# Tuning a two-helix minibinder against a YqgF/RNase H-like protein

The starting design is a 63-residue minibinder with two helices joined by a loop. Both helices lie against a YqgF/RNase H-like domain-containing protein from Candidatus Peregrinibacteria.

The target, possibly one domain of the full protein: MSSPTVLGFDIGTRHTGVAIAFADSGMAVTKDTIDHTSNEELLASIGALVAQHHVKHCILGLPRLPGGEEGGQAAFVRSIGDKLAQKGMKVSYIDERYTTARNSQYDGNAAAACSILTIYLERTKNLT

The starting binder: SKKEAKKAKKEYIEELKTQLNFIEDFIKDIENADSGKKPSKKDFKIFKKSYKEYKKLLEKALN

Predicted structure:
Amino acid sequence: MSSPTVLGFDIGTRHTGVAIAFADSGMAVTKDTIDHTSNEELLASIGALVAQHHVKHCILGLPRLPGGEEGGQAAFVRSIGDKLAQKGMKVSYIDERYTTARNSQYDGNAAAACSILTIYLERTKNLT
Amino acid sequence: SKKEAKKAKKEYIEELKTQLNFIEDFIKDIENADSGKKPSKKDFKIFKKSYKEYKKLLEKALN
Repeated sequence: MSSPTVLGFDIGTRHTGVAIAFADSGMAVTKDTIDHTSNEELLASIGALVAQHHVKHCILGLPRLPGGEEGGQAAFVRSIGDKLAQKGMKVSYIDERYTTARNSQYDGNAAAACSILTIYLERTKNLT
Repeated sequence: SKKEAKKAKKEYIEELKTQLNFIEDFIKDIENADSGKKPSKKDFKIFKKSYKEYKKLLEKALN
């Protein structure tokens, strides 16, 4: 019944925006952007955040091409998500076409991650 | 109730085991990685610290 701690990510090639919603808060807040040069570095940074904050669920923004199909960026995001899932983490995806609110309150990668997580939280509330 | 408490404790123990396995897989990956692909010392310290914390919690829960 209670809401678990959840992380949200806007995964880029060298920078990944991070947001967190602590258990039962219902509210996404930004965390420091992950700067990475390899997939292994990114995965380890995500894993460290999961372990540090007792995270139960990771939400990844899924970038799509203008026509709505998945391209190389989406495949990259899914590869990161698949590896997290192989380690036992619950992973869900939010289509980034629904993250238009990212540009007004927060700048950069962190704002995008916060928007992704906020959308997830709103959907799981089932505001009817 | 005693039934609800026993179920909650069992679920808590399984959650601790799941988190320990998650951390162990990362530590194993780090220890097996080529030197140029290892994550930061900060992240490795977090994994080590968190592992000790979860292990202690599991031992306490099994008592």

The binder covers a target helix that presents the small residues Ala44, Gly47, Ala48 and Ala51. Around this patch, binder Glu15 and Asp29 form salt bridges with target Lys56 and Lys87, respectively, and binder Gln19 hydrogen-bonds to the backbone of target Val55.

Nothing here is measured: the structures are predicted, and each outcome rests on a computed score for the interface. Each mutant is made from, and compared with, the best design so far, called the template.

## 1. What does p.Phe26Leu do?

Phe26, in the binder's first helix, rests against target Leu43, Ala44, Gly47 and Lys87. Leucine is predicted to be very harmful, and the mutant cannot be placed reliably on the target. It is still hydrophobic, but probably cannot reproduce the fit of the flat ring.

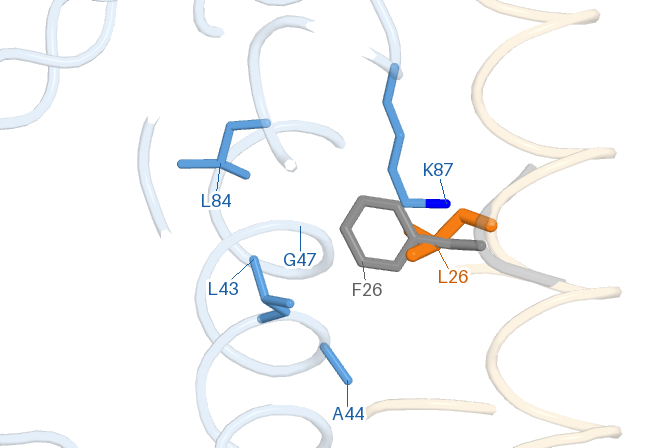
The p.Phe26Leu mutant overlaid on the template's pose, with the old side chain gray, the new one orange, and target Leu43, Ala44, Gly47 and Lys87 blue. Each close-up shows one of several predicted models, with close polar atoms joined by dashes; the description keeps to bonds found in a majority of the models.

## 2. How does p.Phe22Leu fare?

One turn away, binder Phe22 touches target Gly47, Val50, Lys87 and Met89. The leucine mutant is far inferior by the score. No dependable complex emerges, perhaps because the smaller side chain cannot span these residues.

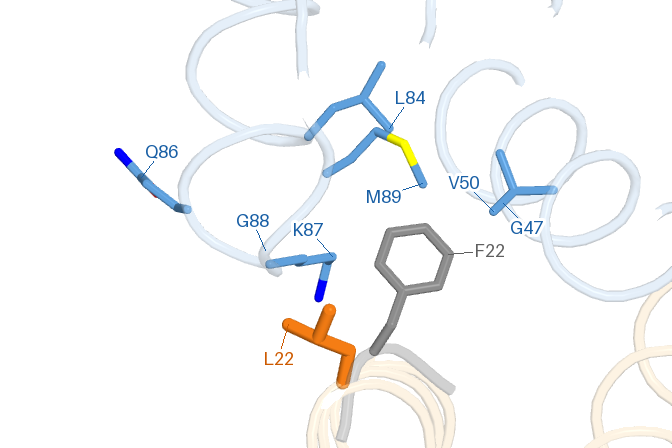
An overlay of p.Phe22Leu on the template's pose, near target Gly47, Val50, Lys87 and Met89.

## 3. What follows from p.Ile46His?

Ile46, in the binder's second helix, leans on target Ala48. Histidine is predicted to be strongly harmful, leaving the binder's position uncertain. A polar ring is plausibly a poor partner for alanine's methyl group.

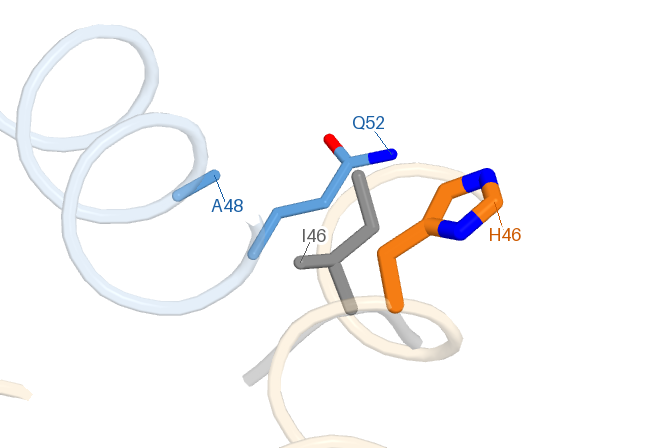
The p.Ile46His mutant laid onto the template's pose beside target Ala48 and Gln52.

## 4. What is the effect of p.Ser50Asp?

Binder Ser50 sits against target Ala51. By the score, aspartate is much inferior, and it yields no trustworthy placement. The cost may come from stripping water off a charged group beside a nonpolar surface.

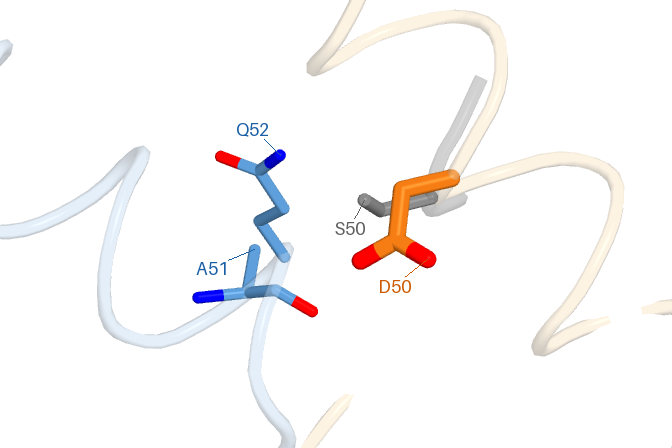
Target Ala51 and Gln52, with p.Ser50Asp overlaid on the template's pose.

## 5. How does p.Glu31Leu compare?

Glu31, in the binder's first helix, has no consistent contact with the target. Leucine is predicted to be helpful, and this mutant becomes the template. Leu31 makes no consistent contact either, so the interface does not explain the gain. It might stabilize the binder's own fold.

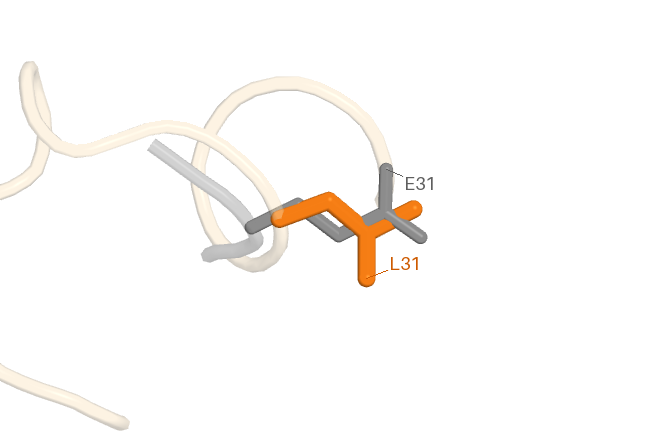
The p.Glu31Leu site, with no target residue near enough to draw.

## 6. What happens with p.Tyr54Pro?

Binder Tyr54 lies against target His54 and hydrogen-bonds to it. Proline is far inferior by the score, with no reliable docking. It removes both ring and hydroxyl and, lacking a backbone NH, may also distort the second helix.

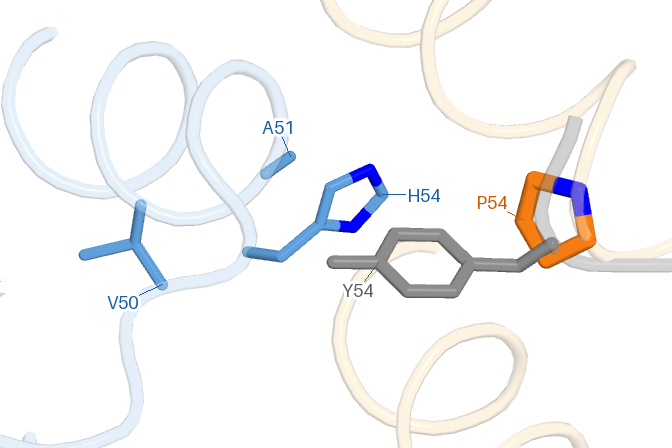
The p.Tyr54Pro mutation beside target Val50, Ala51 and His54.

## 7. What does p.Phe26Trp change?

This mutation enlarges the binder ring that meets target Leu43, Ala44, Gly47 and Lys87. It is predicted to be very harmful. The complex becomes uncertain, suggesting that a double ring does not fit the space phenylalanine occupies.

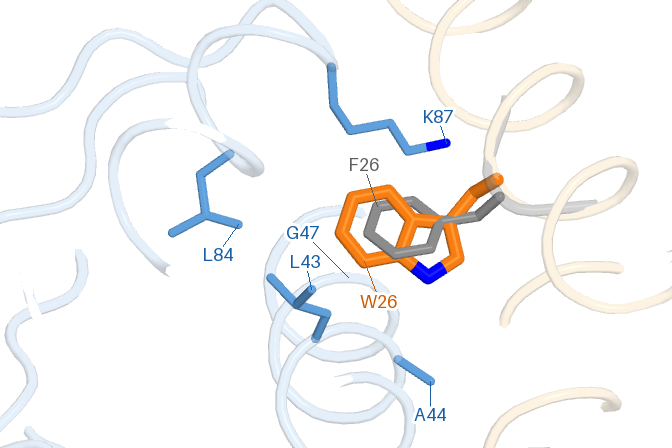
The p.Phe26Trp mutation among target Leu43, Ala44, Gly47, Leu84 and Lys87.

## 8. Where does p.Phe26Tyr land?

Tyrosine adds just a hydroxyl to the same ring, over target Leu43, Ala44, Gly47 and Lys87. The score rates it far inferior, and no convincing arrangement is found. The hydroxyl may crowd the site or be buried without a partner.

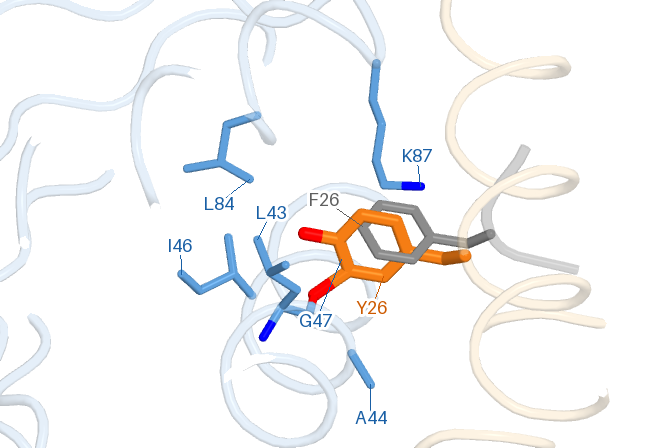
A close-up of p.Phe26Tyr with target Leu43, Ala44, Ile46, Gly47, Leu84 and Lys87.

## 9. What comes of p.Asp43Glu?

Asp43, in the binder's second helix, hydrogen-bonds to target Ser45 and touches Ala48. Glutamate is predicted to be harmful. It keeps both contacts, and binder Ser50 gains a hydrogen bond to the backbone of target Ala51, but binder Phe47 loses touch with target Ala44. The longer acid may shift the helix without adding useful packing.

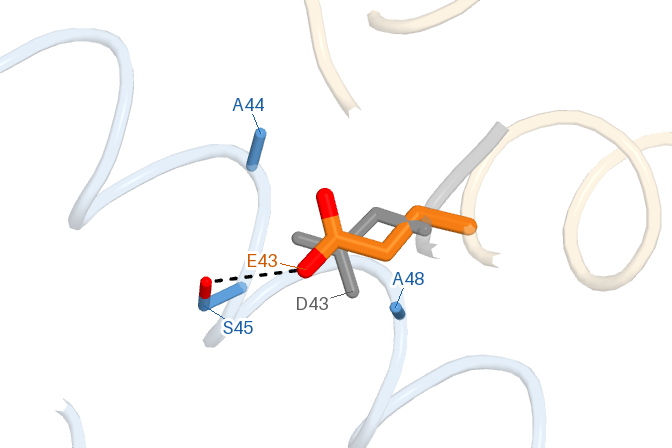
The p.Asp43Glu mutation facing target Ala44, Ser45 and Ala48.

## 10. How does p.Glu53Ala turn out?

Glu53, also in the second helix, has no regular partner on the target. Alanine is greatly inferior by the score, and the binder can no longer be placed with confidence. The contacts offer no explanation.

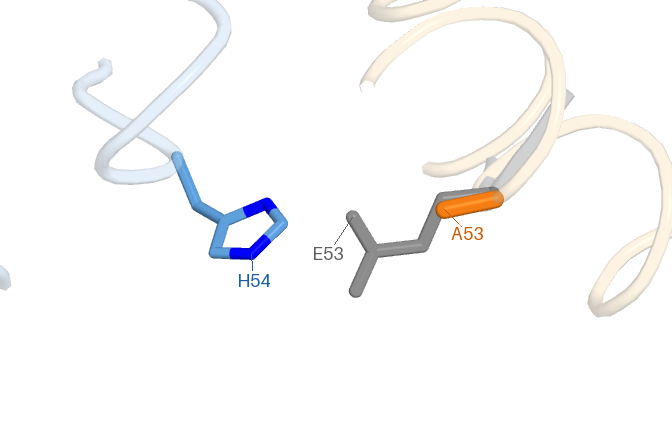
The p.Glu53Ala mutation near target His54.

## 11. What does p.Asp43Phe do?

Here an aromatic ring replaces the binder acid that meets target Ser45 and Ala48. The mutation is predicted to be helpful and joins Leu31 in the template.

Phe43 gives up the hydrogen bond and lies across target Ala44, Ser45 and Ala48. In the binder's loop, Lys37 now reaches target Glu40, and Pro39 reaches Glu40 and Glu41, while binder Ser50 leaves target Ala51. Covering these small target side chains with a broad ring seems worth more than an exposed hydrogen bond. Removing a negative charge near the target's glutamates may also help.

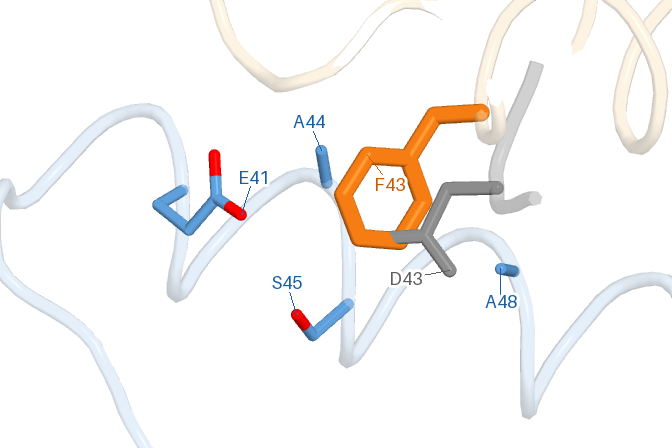
The p.Asp43Phe mutation with target Glu41, Ala44, Ser45 and Ala48.

## 12. How does p.Phe26Asn fare?

Binder Phe26, the ring against target Leu43, Ala44, Gly47 and Lys87, becomes a small amide. This is predicted to be severely harmful, and no reliable complex results. Together with leucine, tryptophan and tyrosine, it suggests that the site needs both phenylalanine's shape and its nonpolar character.

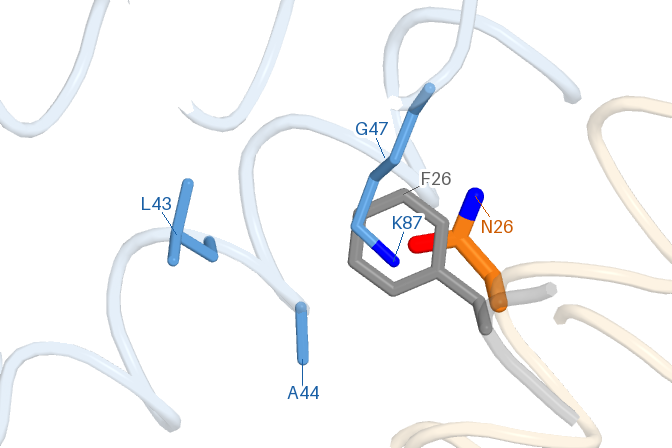
A view of p.Phe26Asn against target Leu43, Ala44, Gly47 and Lys87.

## 13. What follows from p.Asp25Ser?

Asp25, in the binder's first helix, touches target Lys87 without forming a salt bridge. Serine is superior by the score and is carried forward. Ser25 keeps the contact and hydrogen-bonds to Lys87 through both side chain and backbone, while binder Phe22 gains target Leu84. The smaller residue probably lets the helix settle closer.

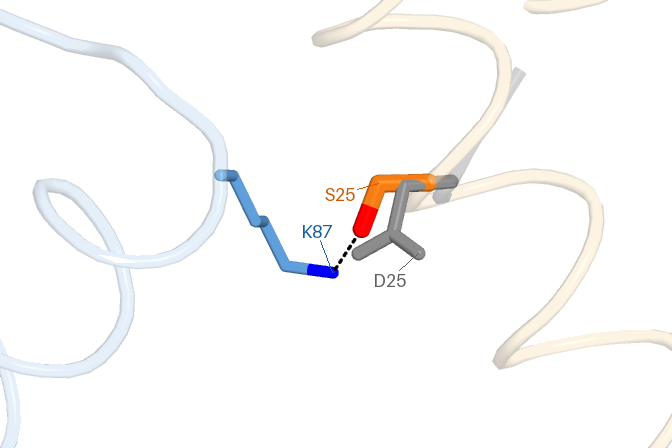
The p.Asp25Ser mutation next to target Lys87.

## 14. What happens with p.Pro39Lys?

In the current template, loop residue Pro39 rests on target Glu40 and Ala44. Lysine is predicted to be harmful. It trades those contacts for packing and a salt bridge with target Glu41, while binder Ser40 loses its hydrogen bonds to Glu41 and Ser25 loses its backbone bond to target Lys87. Proline's rigidity may be what positions the loop.

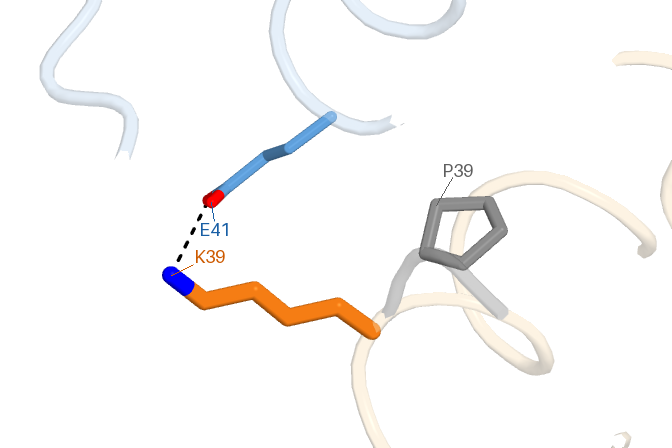
The p.Pro39Lys mutation near target Glu41, with the template laid onto the mutant's pose.

## 15. What is the effect of p.Ser40Asn?

Binder Ser40 hydrogen-bonds to target Glu41 through its backbone and side chain. By the score, asparagine is inferior. Asn40 has no lasting target contact, binder Pro39 comes away from target Glu40 and Ala44, and the Ser25 backbone bond to target Lys87 disappears. Serine's short hydroxyl seems better suited to seating the loop.

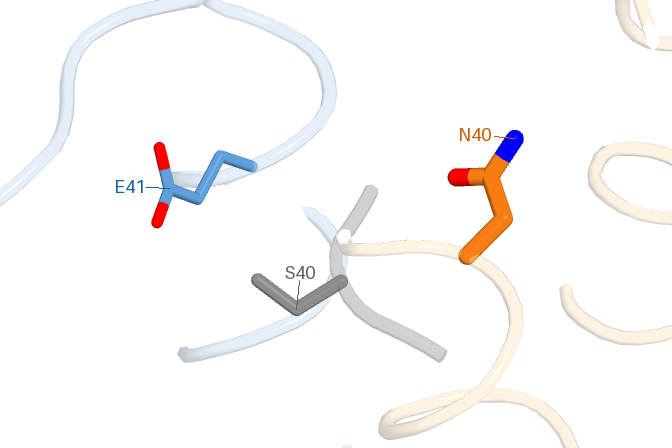
The p.Ser40Asn mutation beside target Glu41.

## 16. How does p.Phe22Leu compare on this template?

Binder Phe22 now touches target Gly47, Val50, Leu84, Lys87 and Met89. Leucine is again predicted to be harmful, though less severely, and this time the binder stays docked. Leu22 keeps only Lys87 and Met89. Binder Phe26 exchanges target Leu43 and Ala44 for Leu84, and binder Ser40 loses its side-chain bond to target Glu41. The mutations gathered since the start may together cushion the loss of the ring.

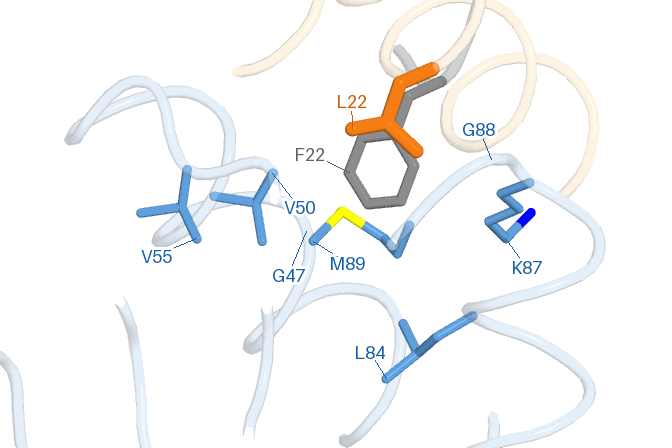
The p.Phe22Leu mutation among target Gly47, Val50, Leu84, Lys87 and Met89.

## What this target wants from a binder

The best design is p.Asp25Ser + p.Glu31Leu + p.Asp43Phe. It is far superior to the start by the score, and its interface is predicted with confidence.

Its sequence: SKKEAKKAKKEYIEELKTQLNFIESFIKDILNADSGKKPSKKFFKIFKKSYKEYKKLLEKALN

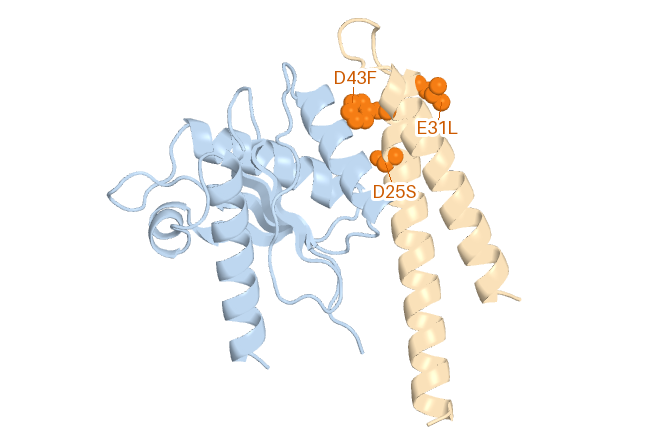
The final complex, with the target pale blue, the binder pale orange, and the side chains changed by p.Asp25Ser + p.Glu31Leu + p.Asp43Phe as orange spheres.

The predictions favor a hydrophobic cover over the target's alanine- and glycine-bearing helix, made of binder Phe22, Phe26, Phe43 and Ile46, along with the untested Ile23 and Phe47. Position 26 looks especially strict, accepting none of the replacements tried.

Around that core, they favor small hydrogen-bonding residues, with Ser25 meeting target Lys87 and Ser40 meeting target Glu41. They also favor proline at binder position 39 and Tyr54 against target His54. The polar contacts of binder Glu15, Gln19 and Asp29 persist, though these residues are untested. Leu31 and Glu53 are preferred for reasons the contacts do not reveal.

The predictions argue against shrinking the rings at 22 and 26, enlarging the one at 26, placing acids at 43 or 50 or histidine at 46, putting proline at 54, and giving up the loop's fit for a new salt bridge.